# Shaping an antibody interface with the sulfur carrier protein ThiS

The starting design is an antibody Fv that sits against ThiS, a sulfur carrier protein from Actinomycetes, mainly through CDR-H1, CDR-H3 and CDR-L2. All structures and binding effects described here are computed, not measured.

Target sequence: MITLSVNGAPAELPDGTTVADLVAQRAAGHDRVAVARNGDVVPRSSWPATPLTSGDTVEVLAPTAGG

Starting design: VH: QVQLQESGPGLVKPSETLSLTCTVSGGSLLNEEVSLGWIRQPPGKGLEWIGSIDYSGSTYYNPSLKSRVTISVDTSKNQFSLKMNSMTAADTAVYYCARIITLILARSPPRYLNFVHYWGQGTLVTVSS VL: QSALTQPPSVSGAPGQRVAISCTGSSAYISAGNPVHWYQQLPRTAPKLLIYGNDKRPSGVPDRFSGSQSGTSASLVITGLQPEDEADYFCQSYVSSLRVTVFGTGTKVTVL

Numbering is sequential along each chain. Binder residues are marked heavy or light, and unmarked residues belong to the target.

CDR-H1 lies along the target loop from D40 to P43, where heavy R99 of CDR-H3 also forms a salt bridge with D40. Aliphatic side chains of CDR-H3 cover R32 to A34, V41 and P63, while the light chain reaches G8, E59, L61 and T64.

## The heavy-chain loops and their light-chain neighbours

Round 1 pairs heavy N31Q with heavy H117D. The asparagine hydrogen-bonds to the V41 backbone and rests on P43; the histidine grazes A36, G39 and V41. Predicted binding is weaker. No reliable pose emerges, so contacts cannot explain the loss.

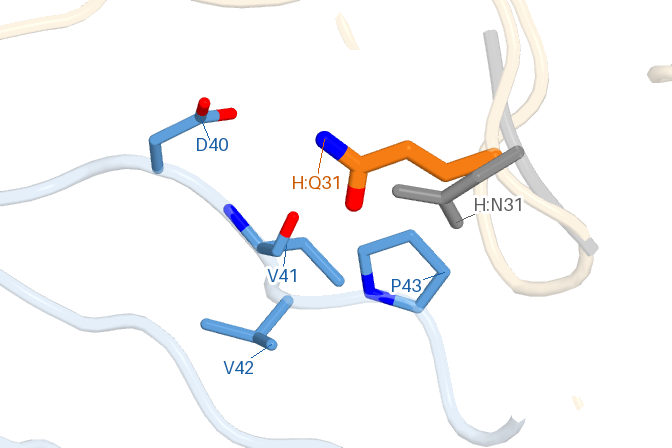
Heavy N31Q overlaid on the parent pose near target D40 to P43, with the old side chain gray, the new one orange and target residues blue. Each close-up shows one of several predicted models, with close polar atoms joined by dashes; the text goes by what most predictions agree on, which may be fewer bonds.

Round 2 makes heavy R99S, L103F and L105E, replacing the salt-bridge partner of D40 and leucines that touch R32 to A34 and P63. The modelled interaction gets weaker, and its geometry is uncertain. Placing a charge against nonpolar P63 may contribute.

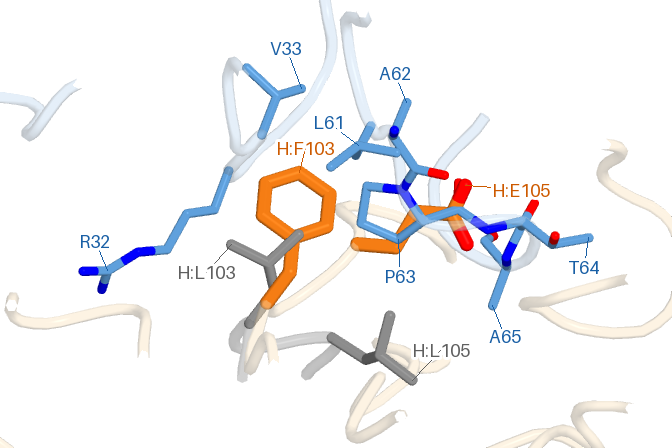
Heavy L103F and L105E overlaid on the parent pose near target R32, V33 and P63.

Round 3 combines heavy E32L, L105I and Y118F with light S58G. The first two sites contact P43 and P63, the tyrosine hydrogen-bonds to the G39 backbone, and the serine to G8 and E59. Predicted binding weakens. Lost hydroxyl groups could matter, but there is no dependable structure to check.

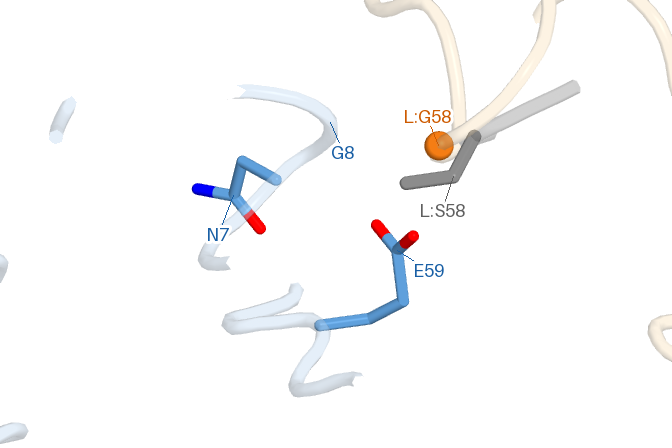
Light S58G beside target N7, G8 and E59.

Round 4 introduces heavy N31E, L103F and I104W with light V94E. The heavy sites face V41, P43 and the stretch around R32, while the light valine has no steady contact. The modelled interaction is weaker, and the binder cannot be placed with confidence. Larger rings might crowd R32.

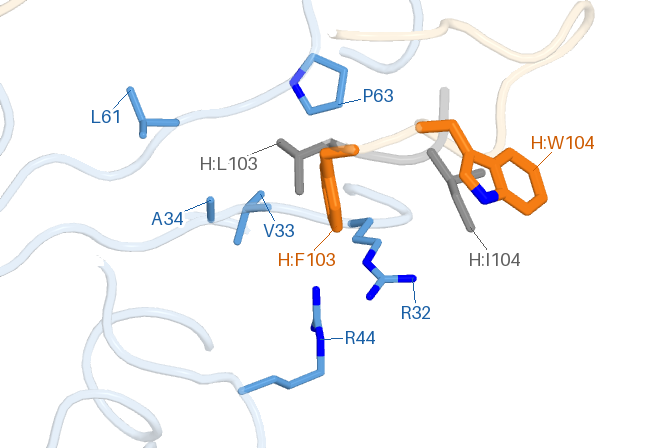
Heavy L103F and I104W overlaid on the parent pose near target R32 to A34.

Round 5 tests heavy E33T, at a glutamate that skims V41, P43 and R44, and light Y51V, at a framework tyrosine lying on L61. Predicted binding is weaker, with no settled pose. Valine may be too short to cover L61.

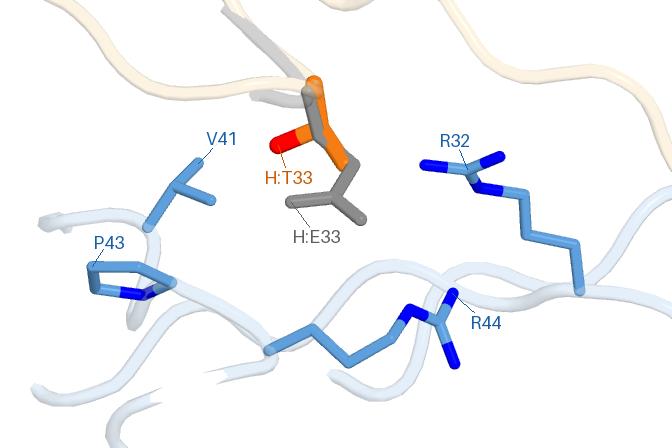
Heavy E33T overlaid on the parent pose near target V41, P43 and R44.

Round 6 makes heavy G27T, N31W, R111L and Y118N. The glycine brushes D40, the arginine has no steady partner, and the asparagine and tyrosine bond to the backbones of V41 and G39. The modelled interaction weakens, leaving the starting design as the parent sequence. The pose is unresolved, though tryptophan plausibly fits the small asparagine site poorly.

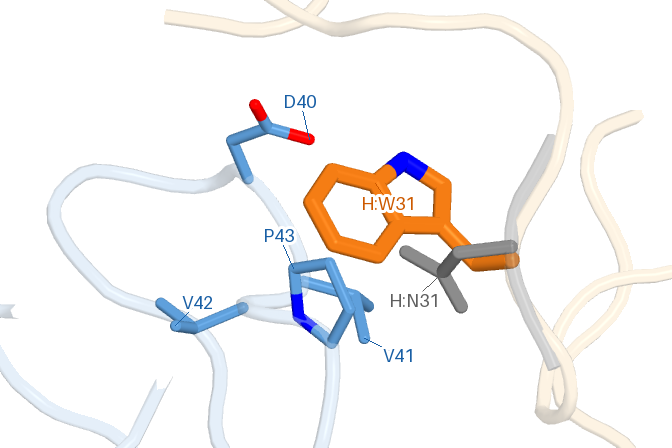
Heavy N31W overlaid on the parent pose near target D40 to P43.

## The surface from target E59 to V41

Round 7 combines heavy A106E, R107Y and H117Y with light S58F. The alanine has no steady contact, the arginine grazes D31, and the histidine lies loosely by A36, G39 and V41. The serine hydrogen-bonds to G8 and E59. Predicted binding is stronger, and all four mutations enter the parent sequence.

Heavy Y117 packs against A36 and E59 and hydrogen-bonds to the latter. Heavy Y107 lies on R32, which heavy E106 only brushes. Light F58 keeps the backbone bond to E59 and trades the serine's other bonds for packing on G8 and T57. Elsewhere, heavy E33 reaches A34 and heavy L103 reaches L61. The rings probably fill loosely covered surface, although no single mutation can be credited.

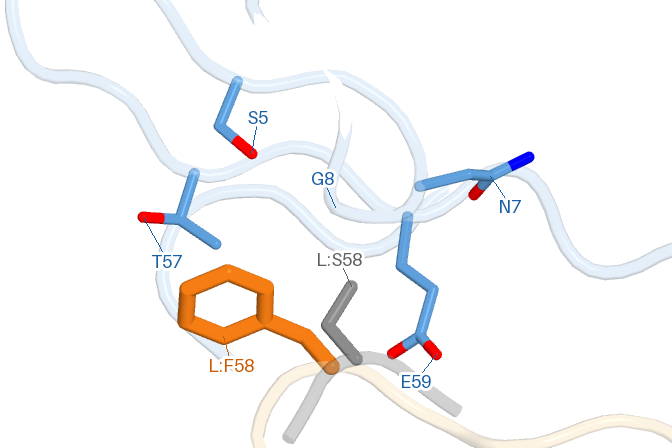
Light S58F beside target G8, T57 and E59.

Round 8 pairs heavy V34I, at a valine touching V41, with light P57I, at a proline just reaching E59. The modelled interaction gets stronger, and both are carried forward. Heavy I34 stays on V41, light I57 packs against E59, and light Y51 gains a hydrogen bond to the A62 backbone, although heavy E33 leaves A34. Closer packing is the likely benefit.

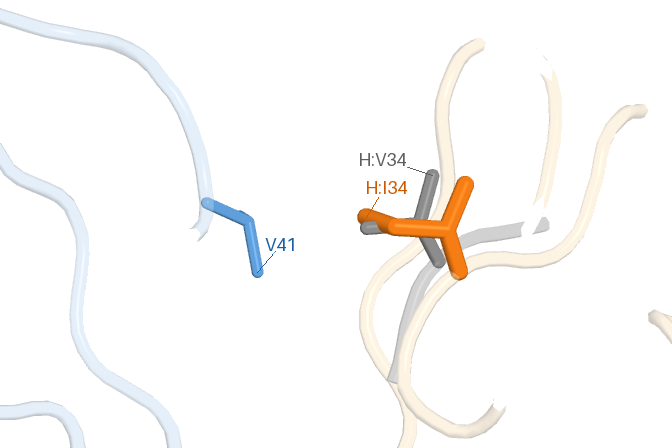
Heavy V34I beside target V41.

## The surface between target R44 and P63

Round 9 makes heavy E33F, I101L and Y118N. In the current parent, the glutamate forms a salt bridge with R44, the isoleucine touches V41, and the tyrosine bonds to the G39 backbone. Predicted binding strengthens, and this variant becomes the parent sequence.

Heavy F33 nestles among V33, A34, V41, P43, R44 and W47, and heavy L101 spans A34 and V41. Heavy S28 adds a hydrogen bond to D40. Heavy N118 has no steady contact, and heavy R99 loses its salt bridge. Burying this largely nonpolar patch appears to outweigh the polar contacts given up.

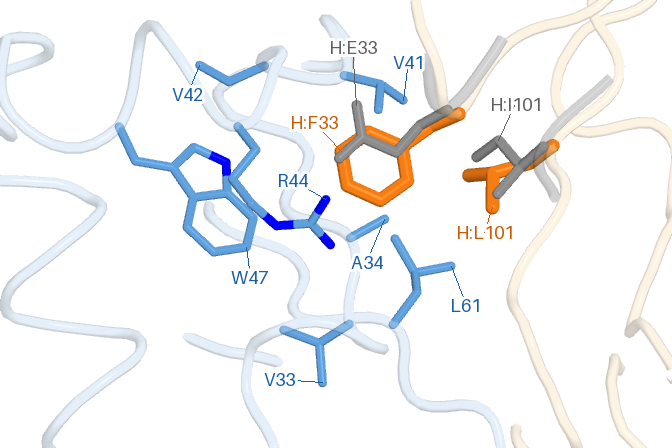
Heavy E33F and I101L beside target V33, A34, V41, R44 and W47.

Round 10 introduces heavy N31T, L103I and L113F. The asparagine holds V41 and P43, heavy L103 covers A34 and L61 to P63, and heavy L113 also touches P63. Predicted binding is much weaker, and no trustworthy pose results. Altered branching or added bulk may disrupt the fit around P63.

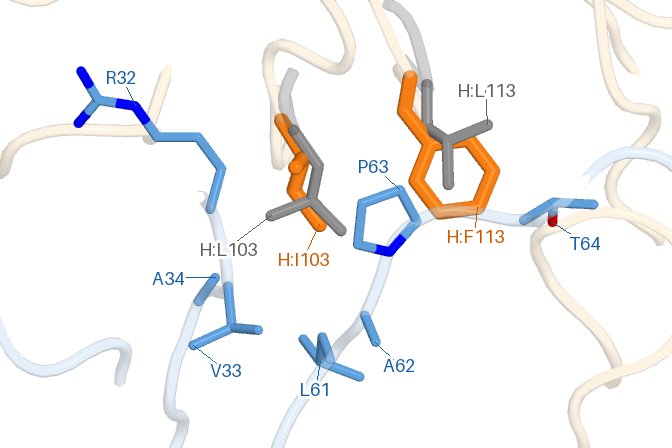
Heavy L103I and L113F beside target A34, L61 and P63.

Round 11 combines heavy N31P and L113F with light D54I and I57V. The heavy sites contact V41, P43 and P63; the aspartate skims A65 and G67, and the isoleucine rests on E59. The modelled interaction gets far weaker, with no reliable placement. Proline cannot donate a hydrogen bond as asparagine does, and heavy L113F is again a suspect, but neither is tested alone.

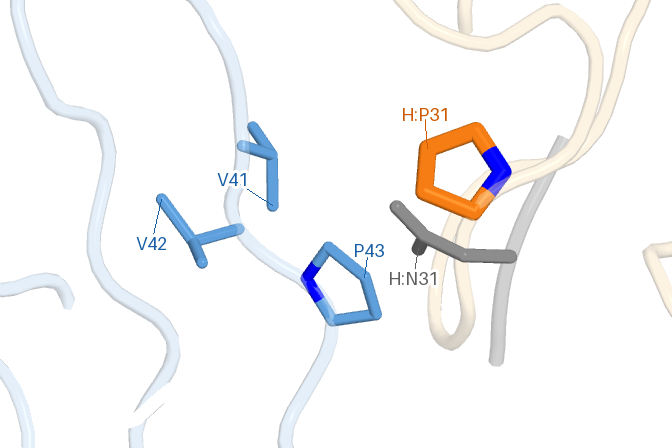
Heavy N31P overlaid on the parent pose near target V41 to P43.

## CDR-H1 and the surrounding contacts

Round 12 pairs heavy F33E with light Y51F. The phenylalanine occupies the patch around V41 and W47, while the tyrosine touches L61 and bonds to the A62 backbone. Predicted binding is weaker. Heavy E33 forms a salt bridge and a hydrogen bond with R44, and heavy R99 rejoins D40. Light F51 keeps L61 but, lacking a hydroxyl, loses the A62 bond. The recovered charge pairs seem insufficient compensation.

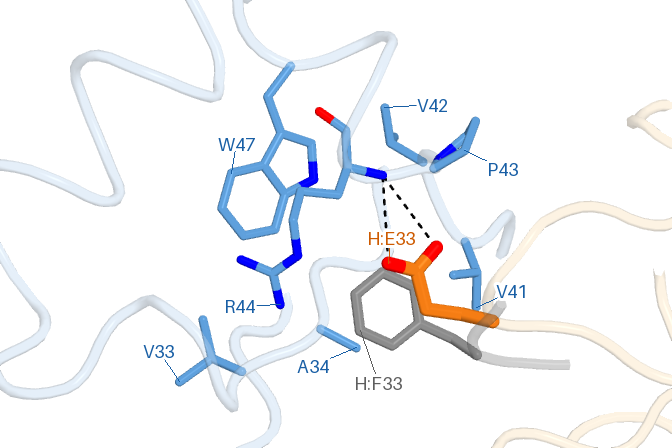
Heavy F33E beside target V33, V41, R44 and W47.

Round 13 joins heavy F33E, at the same patch, to light Y28N and R98N, neither site having a steady target contact. The modelled interaction becomes much weaker. Heavy E33 merely skims the patch, heavy L103 loses A62, and heavy I104 loses R32. The new asparagines make no steady contact either, so any effect of theirs is presumably indirect.

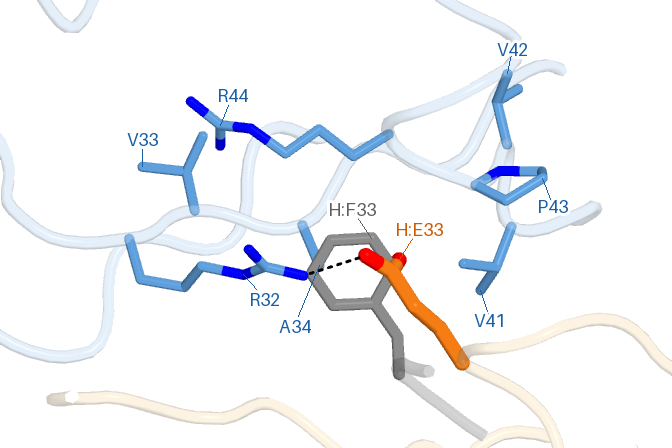
Heavy F33E beside target A34 and V41 to R44.

Round 14 combines heavy F33E with heavy S28P and light F58S. Besides the ring near W47, it replaces a serine bonded to D40 and a ring lying on G8 and T57. Predicted binding is far weaker. Heavy P28 and E33 hardly touch the target, although light S58 recovers its original bonds. Proline lacks both a hydroxyl and a backbone NH, so CDR-H1 probably suffers from losing polar and nonpolar anchors together.

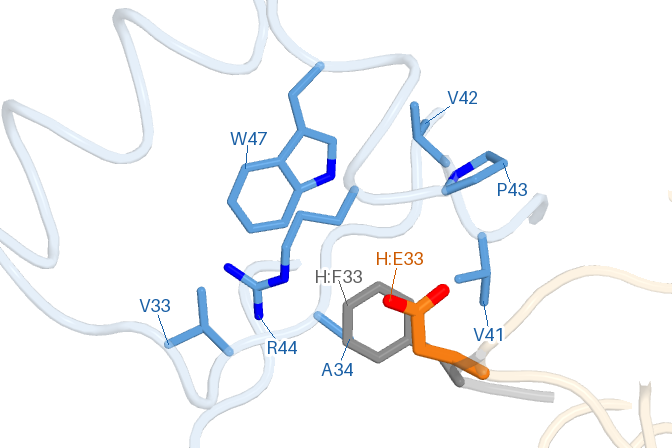
Heavy F33E beside target V41, P43, R44 and W47.

Round 15 makes heavy F33E and F115M, replacing the rings against the W47 patch and L61. The modelled interaction gets weaker. Heavy E33 bonds to the R44 backbone, and heavy M115 only grazes L61. Every variant restoring this glutamate does worse than the parent, which suggests that the ring matters, though other mutations always accompany it.

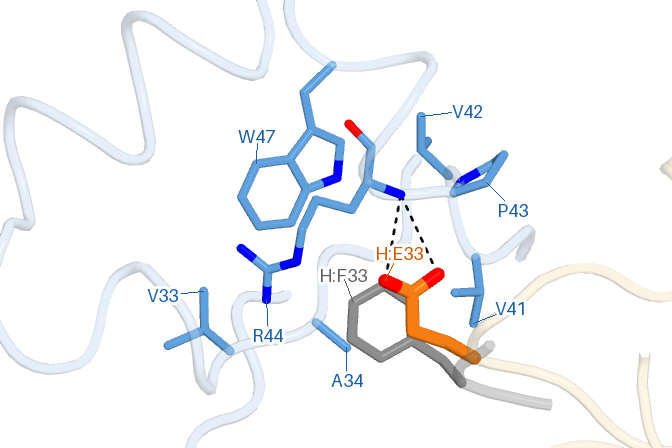
Heavy F33E beside target V33, A34, R44 and W47.

Round 16 introduces heavy N31S, L105A and Y107I with light I57T. The original residues contact, respectively, V41 and P43, R32 and P63, D31 and R32, and E59. Predicted binding weakens greatly. Heavy S31 keeps P43 but loses the V41 bond, and heavy A105 keeps P63 but loses its backbone bond to R32. Heavy I107 has no steady contact, light T57 only brushes E59, and heavy S28 releases D40. The smaller side chains probably loosen several edges at once.

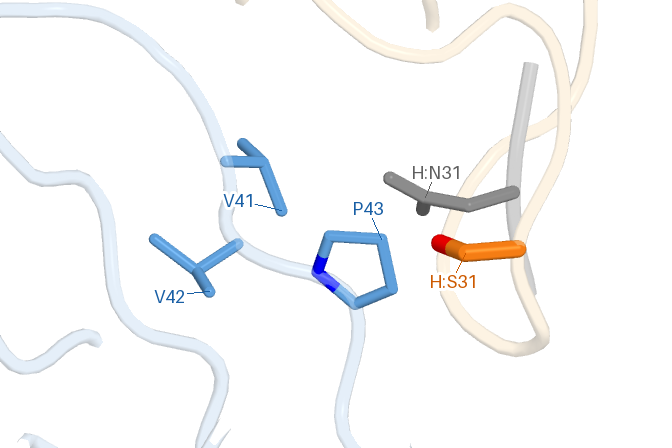
Heavy N31S beside target V41 to P43.

## The interface as a whole

The best design is the one from round 9. It carries heavy E33F, V34I, I101L, A106E, R107Y, H117Y and Y118N, with light P57I and S58F. Its predicted binding is far stronger than that of the starting design, and confidence in the modelled interface is moderate.

Final design: VH: QVQLQESGPGLVKPSETLSLTCTVSGGSLLNEFISLGWIRQPPGKGLEWIGSIDYSGSTYYNPSLKSRVTISVDTSKNQFSLKMNSMTAADTAVYYCARILTLILEYSPPRYLNFVYNWGQGTLVTVSS VL: QSALTQPPSVSGAPGQRVAISCTGSSAYISAGNPVHWYQQLPRTAPKLLIYGNDKRIFGVPDRFSGSQSGTSASLVITGLQPEDEADYFCQSYVSSLRVTVFGTGTKVTVL

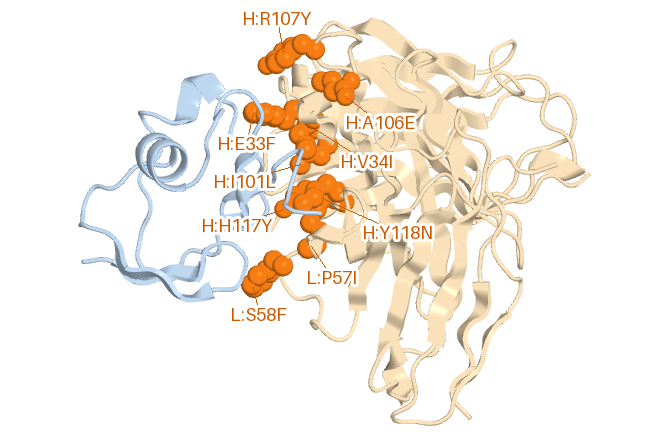
The whole final complex, with the target pale blue, the binder pale orange and side chains that differ from the start as orange spheres.

The predictions favor broad nonpolar coverage of target A34, V41, L61 and P63, although grouped mutations leave individual preferences as inferences. The preferred set has phenylalanine at heavy 33 and 115, isoleucine at heavy 34, and leucine at heavy 101, 103, 105 and 113. Even charged target residues offer packing surface: tyrosines at heavy 107 and 117 lie against R32 and E59 while making hydrogen bonds, and light I57 and F58 cover the area around E59 and T57.

Around this core, the predictions favor well-placed polar groups: heavy S28 for D40, heavy N31 for the V41 backbone and light Y51 for the A62 backbone. They disfavor combinations that replace heavy N31, reshape the leucines around P63, put proline in CDR-H1 or return glutamate to heavy 33. Salt bridges appear a poor exchange for packing here, since the one between heavy R99 and target D40 reappears in several variants whose predicted binding is weaker.